# Nanobody variants against an EthD family reductase

Target, an EthD family reductase from an Actinomycetes bacterium: MSKSMLLVLTNPVPGKEAEFEAWYEQQHVPEVLDIPGYVAASRWKKSHLVWPSGRPSVDQSRAALYTVEGDLEEAINALTSRVADGTIVLPDCIDIESIGITPYEFISDTE

Starting nanobody (VHH), numbered sequentially along the chain: QVQLVESGGGLVQAGDSLRLSCAASGRTLSGYIVAWFRQAPGKEREFVAAIYVALGFTYYADSVRGRFTISKDNAKNTVNLRMNSLKSEDTAIYYCAAVPASKSEGGTDPEKYDYWGQGTQVTVSS

Structure prediction before any mutation:
């Protein structure tokens, strides 16, 4: 079984955090999970705690992890085409310029 | 607020390639979804391809997928359409259109696009 993860790092626009959380939870995640291959999602907020020693870190304050089953390239194309054709709209509460999206392929689970 | 000017059209043979360019002034295209539409004589405008400029995400009509490539050049504030393996059915006036990305449900419907160029003629002969 092909299993992958899509890591989506985002920031709300300052002053629109409540709108961002409502949109992401109530509309965006359901829309993404309706795409073939996207089977699970979890959302995370960056901790105020900083890793000791000053190691490099991401700037985005939010993360969404999507589990993808099946062909990863097809899943990526399905998402990006829906954004490009307007089926999935990214509203004014998300900072577009800081969006980071990284696909990862499965290696192993630890029990 | 944004003005669009297409270029690169012309007369070519079937199987040839052409590159269309959509140059913008007034505003950067990074806040827009930009699309190419085409209109053959006696037909309605038909969607060709779109790009969410800020993210580089693309979408293509089935009739051109695999043959056409939409891309951006942020330094020149342009969106380009590279057209390979041209067919006589591709003969049309090609239009560049734009809509602000945050308001957009633009998709494939030309009525959802706010700004339009003048068009550039592409003619593909056998």
């Amino acid at each position: 079984m092909s299993k992958s993860m899509l890591l989506v790092l985002t920031n709300p626009v300052p002053g629109k955090e409540a709108e961002f959380e409502a949109w992401y939870e109530q509309q965006h995640v359901p829309e993404v999970l309706d795409i073939p291959g996207y089977v699970a999602a979890s959302r995370w907020k960056k901790s105020h705690l900083v890793w000791p020693s000053g190691r490099p870190s991401v700037d985005q304050s939010r993360a969404a992890l999507y589990t993808v089953e099946g062909d990863l390239e097809e899943a990526i194309n399905a998402l990006t085409s829906r954004v490009a054709d307007g089926t999935i709209v990214l509203p004014d509460c998300i900072d577009i310029e800081s969006i980071g999206i990284t696909p990862y392929e499965f290696i192993s689970d630890t029990e | 607020q944004v003005q669009l000017v297409e270029s690169g059209g012309g007369l070519v043979q079937a199987g040839d390639s052409l590159r269309l360019s959509c140059a913008a002034s007034g505003r950067t295209l990074s806040g827009y979804i930009v699309a190419w539409f085409r209109q053959a004589p006696g037909k309605e405008r038909e969607f060709v391809a779109a790009i969410y400029v800020a993210l580089g995400f693309t979408y293509y009509a089935d009739s051109v997928r695999g043959r056409f490539t939409i891309s951006k050049d942020n330094a020149k504030n342009t969106v380009n359409l590279r057209m390979n393996s041209l067919k006589s059915e591709d003969t049309a006036i090609y239009y560049c259109a734009a809509v602000p990305a945050s308001k957009s449900e633009g998709g494939t419907d030309p009525e959802k696009y706010d700004y339009w160029g003048q068009g550039t003629q592409v003619t593909v002969s056998s």

All structures and binding changes described here were predicted by computation, and none was measured.

## CDR3 and the CDR2 hydrophobic patch

The substitution K112R, in the nanobody's CDR3, was predicted to improve binding. Neither lysine nor arginine kept a lasting contact with the target, but a backbone hydrogen bond appeared between binder Gly106 and target Gly86. Any benefit was probably indirect, perhaps through the shape of the loop. This variant became the parent sequence, on which further substitutions were made and judged.

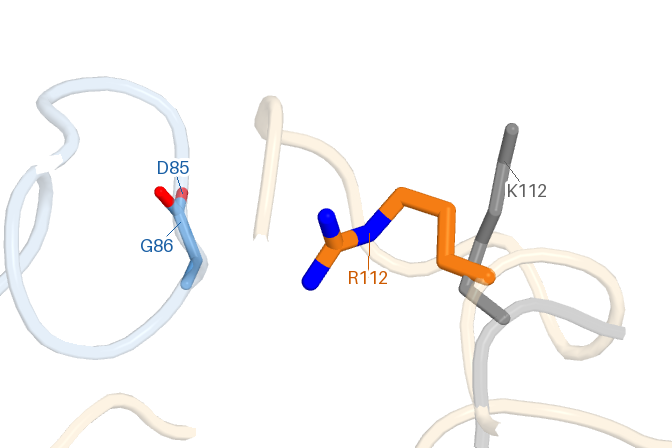
K112R with target Asp85 and Gly86, showing the old side chain in gray, the new one in orange and target residues in blue. Each close-up shows one of several predicted models, with close polar atoms joined by dashes; the discussion ignores those that don't recur across predictions.

E105F, also in CDR3, was predicted to impair binding severely. Binder Glu105 had only grazed target Gly86 and Val89, yet with phenylalanine the nanobody could not be placed reliably on the target. A large aromatic ring may be unsuitable at this edge of the interface, though such faint contacts did not establish a cause.

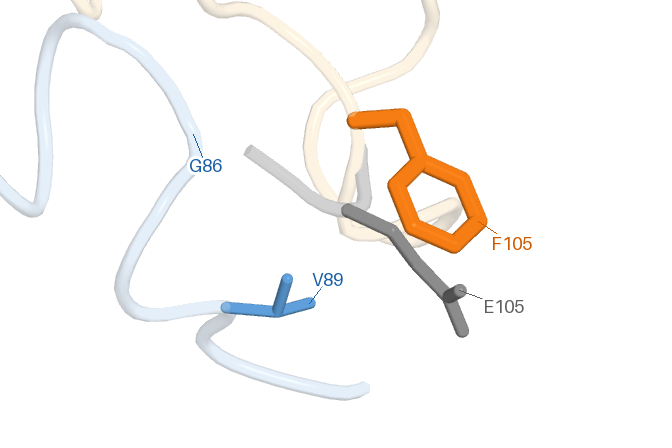
E105F, overlaid on the parent's pose, with target Gly86 and Val89.

In CDR2, the pair Y52N/L55F was predicted to diminish binding greatly. In the parent sequence, Tyr52 rested on target Val83, and Leu55 lay against target Ile96 and Ile99. The variant had no dependable bound structure. A small polar asparagine may have covered this hydrophobic surface poorly, or phenylalanine may have crowded it, but the two effects could not be separated.

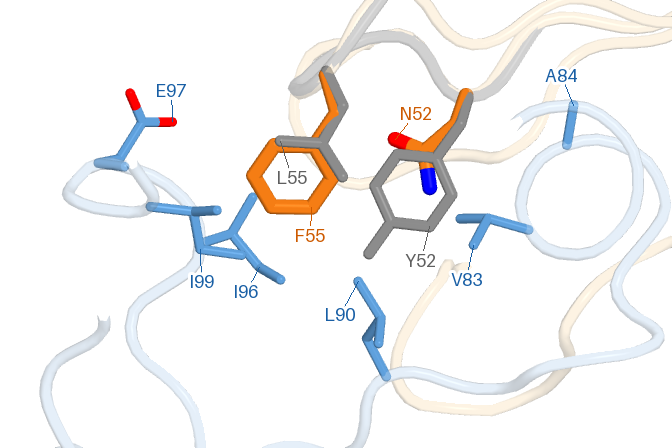
Y52N/L55F, overlaid on the parent's pose, with target Val83, Leu90, Ile96 and Ile99.

Predicted binding was essentially unchanged by S102N in CDR3. Binder Ser102 had sat against target Pro91 and hydrogen-bonded to Asp92, whereas asparagine only brushed the target loop from Val89 to Asp92. The serine's hydrogen bond therefore seemed dispensable, at least with another small polar residue in its place. The parent sequence kept serine.

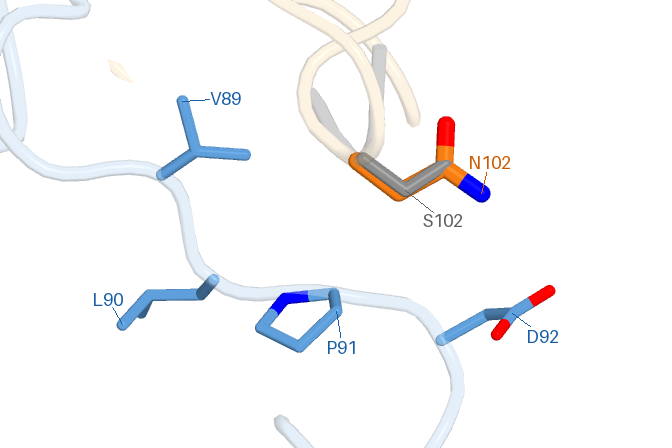
S102N beside target Val89, Leu90, Pro91 and Asp92.

L55I was predicted to impair binding strongly. Binder Leu55 had reached both Ile96 and Ile99 of the target, while isoleucine kept only Ile99. Elsewhere, binder Tyr52 gained contact with target Leu90, and binder Ser102 lost its packing against target Pro91. Isoleucine is as large as leucine but branches nearer the backbone, so the result suggested that shape mattered here as well as hydrophobicity.

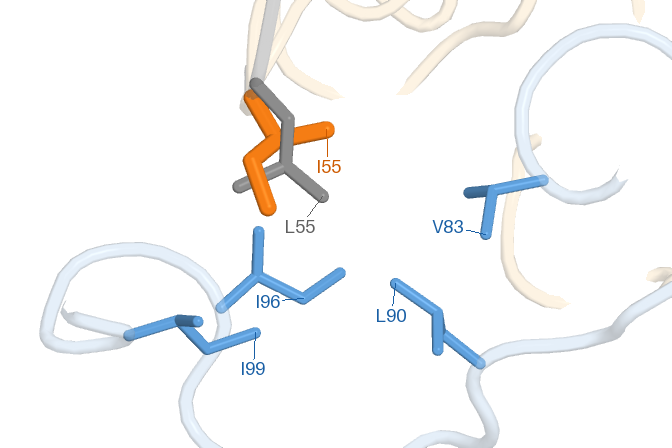
L55I with target Val83, Leu90, Ile96 and Ile99.

Combining Y52H/F57I was predicted to diminish binding sharply. Binder Tyr52 and Phe57 had both lain on Val83 in the target helix, with Phe57 also covering Thr80, and the variant had no trustworthy placement. Both replacements were smaller and may have left the helix poorly covered, although neither could be blamed individually.

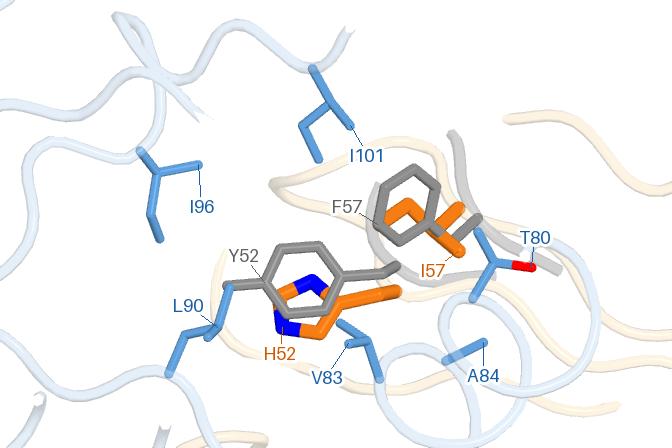
Y52H/F57I with target Thr80, Val83, Ala84, Leu90, Ile96 and Ile101.

The variant F57W/E105D was predicted to impair binding. Tryptophan retained the contacts with target Thr80 and Val83 and extended to Ile101, while aspartate, like glutamate, only skimmed target Gly86 and Val89. The contacts did not explain the decline or show which substitution caused it, and neither was kept.

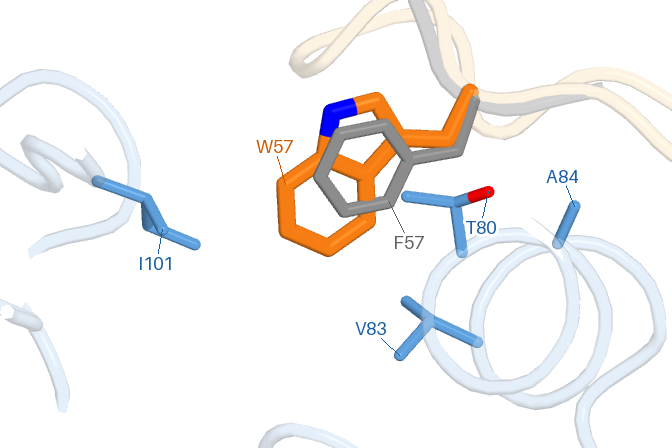
F57W with target Thr80, Val83, Ala84 and Ile101.

## CDR3 along target Asp85 to Asp92

Together, E105K/G107A were predicted to boost binding. Binder Lys105 settled against target Val89, which glutamate had hardly reached, plausibly using the hydrocarbon part of its long side chain. Binder Ala107 preserved glycine's backbone hydrogen bond to target Asp85 and added packing against that residue. Alanine also restricts the backbone more than glycine does, which may have steadied the loop. This variant alone could not apportion the gain, and both substitutions entered the parent sequence.

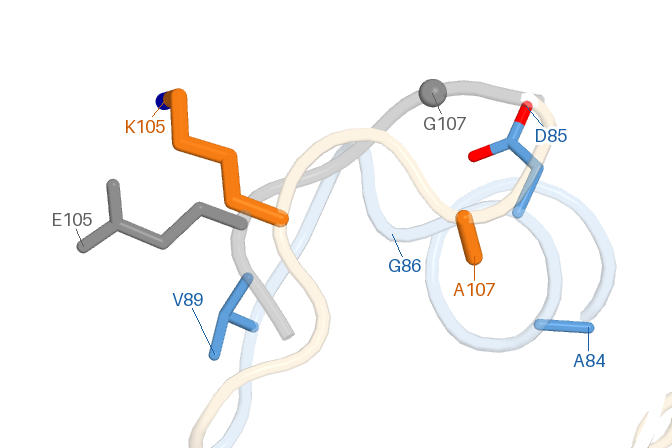
E105K/G107A with target Ala84, Asp85, Gly86 and Val89, the earlier binder overlaid on the new pose.

S102G was predicted to diminish binding. Glycine gave up the serine's contact with target Pro91 and its hydrogen bond to Asp92, leaving faint contact with target Val89 and Leu90. Asparagine had lost the same interactions without a clear penalty, so the likelier cause was glycine's flexibility or its lack of any side chain.

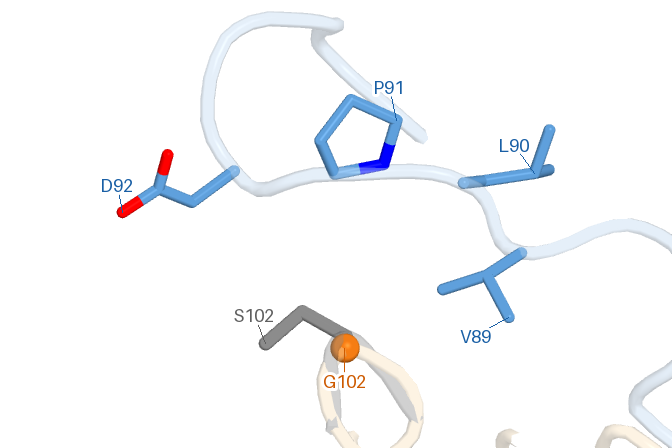
S102G beside target Val89, Leu90, Pro91 and Asp92.

## CDR2 against the target helices

With L55R, predicted binding was severely impaired. Binder Leu55 had nestled against target Ile96 and Ile99, and the arginine variant yielded no reliable complex. Burying a charged group among hydrocarbon side chains is costly. Taken with L55I, this suggested a site suited to both the nonpolar character and the shape of leucine.

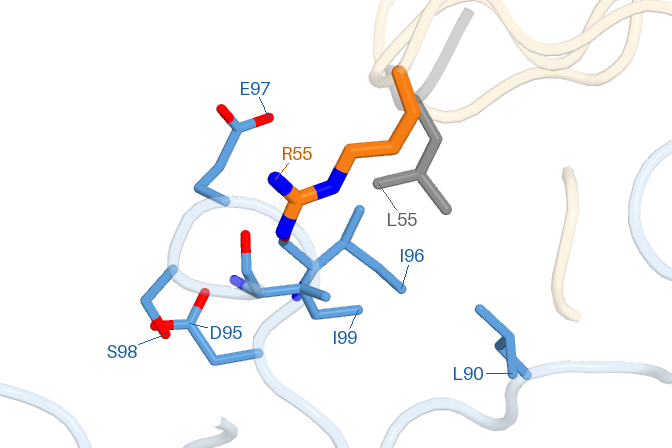
L55R, overlaid on the parent's pose, with target Leu90 and Asp95 through Ile99.

F57L was predicted to diminish binding greatly. Leucine still met target Thr80 and Val83, just as phenylalanine had, so the contact partners alone did not account for the loss. A broad, flat ring may fit this helix face more closely than a branched chain, which would also agree with the result for Y52H/F57I.

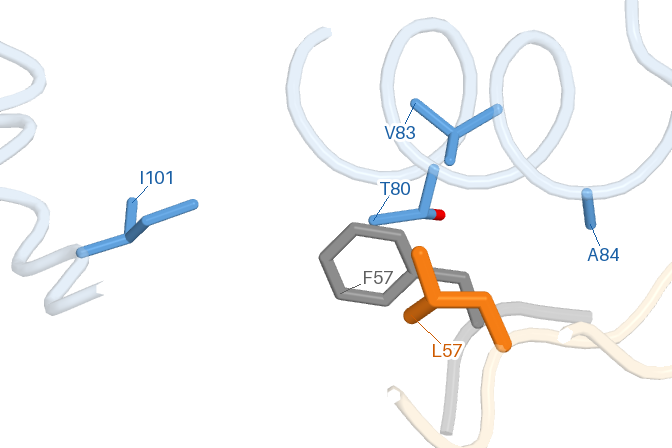
F57L with target Thr80, Val83, Ala84 and Ile101.

For Y59P, the prediction was a large impairment of binding. Binder Tyr59 had stretched across target Ser81, Ala84 and Asp85, and with proline the binding mode became uncertain. Proline removes both the aromatic surface and a backbone hydrogen-bond donor, so it may have disturbed the nanobody's own strand as well as the interface.

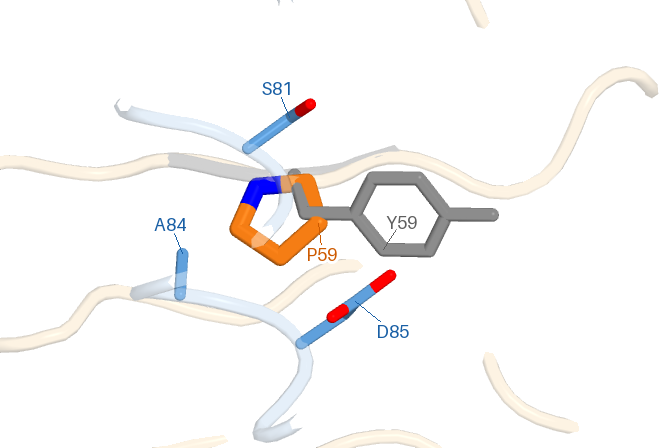
Y59P, overlaid on the parent's pose, with target Ser81, Ala84 and Asp85.

## The bases of CDR3 and CDR2

V99I, near the start of the binder's CDR3, was predicted to improve binding. Neither valine nor isoleucine touched the target consistently, so the contacts offered no explanation. The extra methylene group might have filled space within the nanobody and supported the loop. The substitution joined K112R and E105K/G107A in the parent sequence.

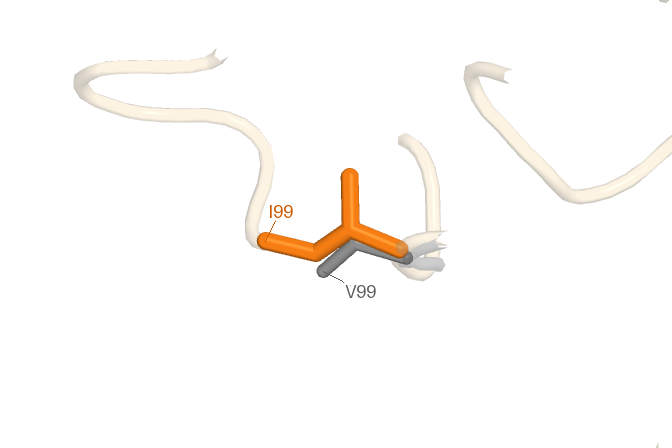
V99I in the binder, with no target residue near enough to be drawn.

At the start of CDR2, A50R was predicted to impair binding heavily. Binder Ala50 had scarcely reached target Ala84, whereas arginine hydrogen-bonded to that residue's backbone and pressed against both Ala84 and Asp85. Meanwhile, binder Ser102 lost its packing with target Pro91. The bulky side chain may have shifted the interface or buried its charge at a cost that outweighed the new contacts.

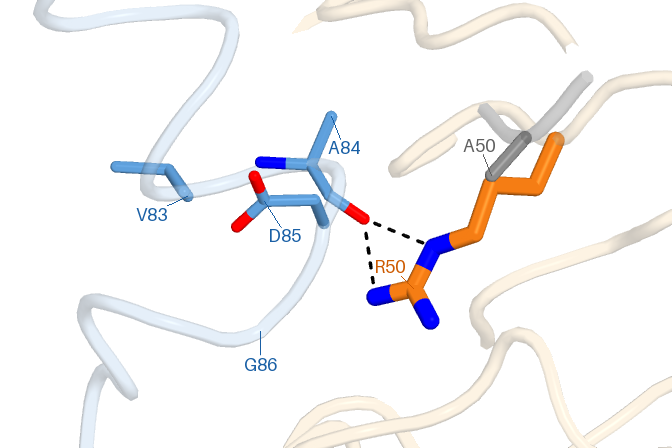
A50R with target Val83, Ala84, Asp85 and Gly86.

## CDR3 around target Asp85 and Gly86

S104Y/G106Y was predicted to diminish binding strongly. Binder Tyr104 made only the same glancing contacts as serine, with target Asp85, Gly86 and Val89. Binder Tyr106 lost glycine's backbone hydrogen bond to target Gly86 and merely brushed Asp85 and Gly86. Neither ring found a surface to rest on. The loop may have needed glycine's backbone freedom, but position 104 could also have contributed.

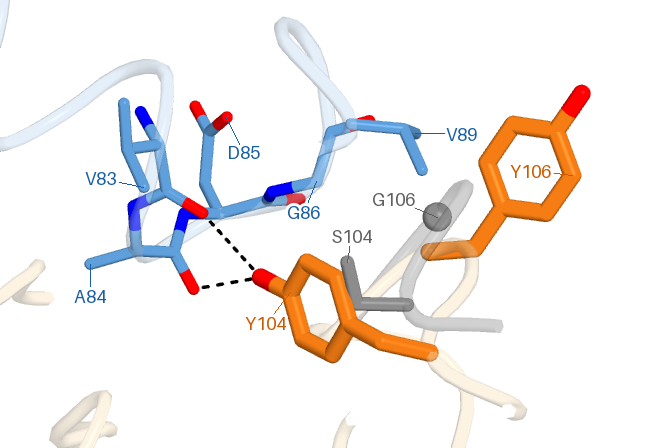
S104Y/G106Y with target Val83, Ala84, Asp85, Gly86 and Val89.

The reversion K105E left predicted binding about the same. In the parent sequence, Lys105 lay against target Val89 and hydrogen-bonded to the backbone of target Thr87. Glutamate only grazed target Gly86 and Val89, and the bond between binder Gly106 and target Gly86 also disappeared. These interactions apparently mattered little in this setting, which pointed to G107A as the likelier source of the gain from E105K/G107A. Lysine stayed in the parent sequence.

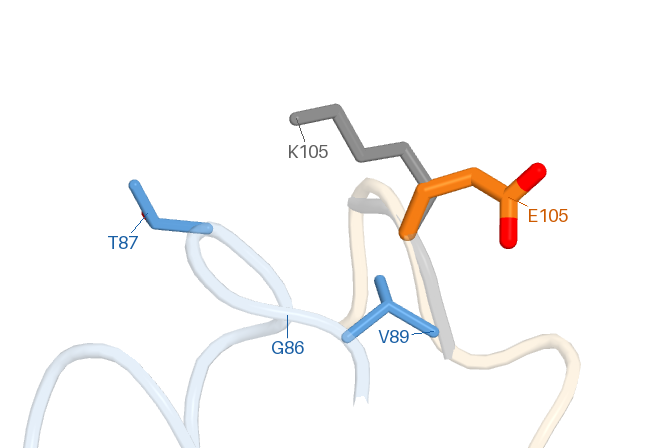
K105E with target Gly86, Thr87 and Val89.

G106P was predicted to impair binding severely. Proline has no amide hydrogen to donate, and the backbone bond to target Gly86 gave way to a light touch on target Asp85. Because K105E had shed the same bond without a clear cost, the more plausible problem was that proline's rigid ring prevented a loop conformation available to glycine.

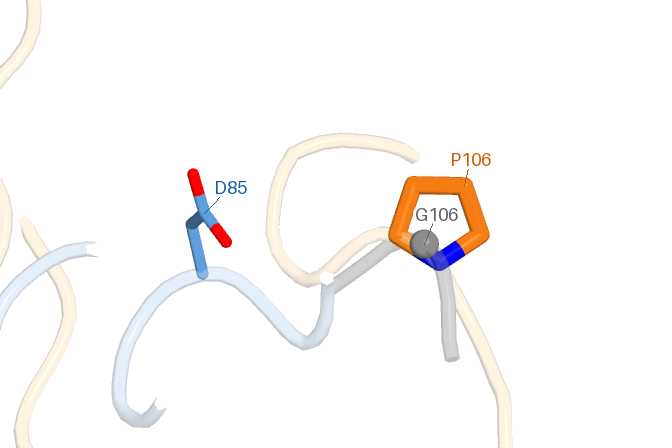
G106P beside target Asp85.

Predicted binding diminished greatly with T108N. Threonine and asparagine each made only marginal contact with target Asp85, but binder Lys105 lost its packing against target Val89, and binder Gly106 lost its bond to target Gly86. Similar losses had been tolerated in K105E, so here they may have been signs of a wider change in a loop that threonine helped to shape.

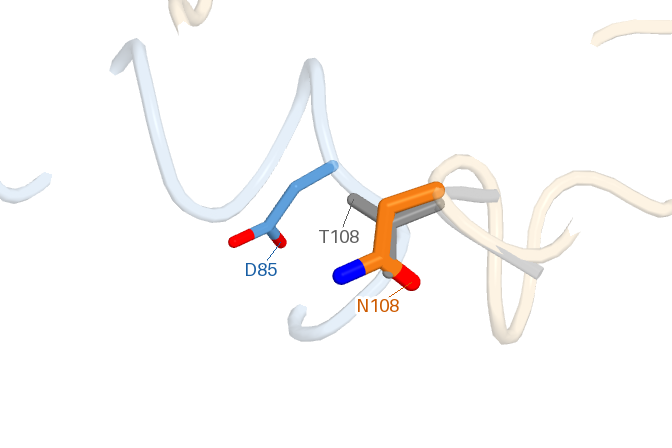
T108N beside target Asp85.

## The whole interface

The best design carried V99I/E105K/G107A/K112R. It was predicted to bind far better than the starting nanobody, and its interface was modelled with confidence.

Final sequence: QVQLVESGGGLVQAGDSLRLSCAASGRTLSGYIVAWFRQAPGKEREFVAAIYVALGFTYYADSVRGRFTISKDNAKNTVNLRMNSLKSEDTAIYYCAAIPASKSKGATDPERYDYWGQGTQVTVSS

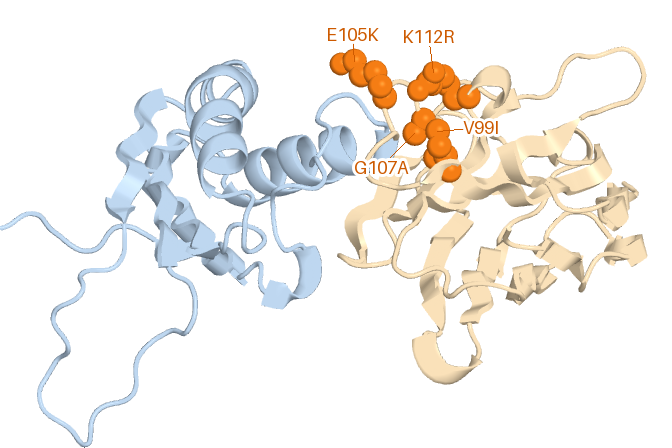
The final complex, with the target in pale blue, the binder in pale orange and the side chains changed from the start as orange spheres.

The predictions favored a binder that covered the target's hydrophobic surface with the original CDR2 side chains. In the final model, binder Tyr52 lay on target Val83 and Ile96, Leu55 on target Ile96, Phe57 on target Thr80 and Val83, and Tyr59 on target Ser81, Ala84 and Asp85. Ile33 of CDR1, which was never varied, also met target Ala84. Single substitutions supported keeping leucine at 55, phenylalanine at 57 and a small residue at 50. The case for the tyrosines was less specific, since Tyr52 was changed only in pairs and Tyr59 only to proline.

In CDR3, the predictions favored small residues running backbone to backbone with the target, Gly106 against target Gly86 and Ala107 against target Asp85, followed by threonine at 108. Binder position 102 accepted a small polar side chain, serine or asparagine, and position 105 accepted a long side chain of either charge. Binder Ile99 and Arg112 were preferred despite having no stable target contact.

The modelled results argued against charge or early branching at binder position 55, an aliphatic replacement at 57, arginine at 50, glycine at 102, asparagine at 108, proline at 59 or 106, and aromatic bulk in the stretch from 104 to 106. Overall, they favored preserving the close fit of CDR2 while making modest adjustments to CDR3.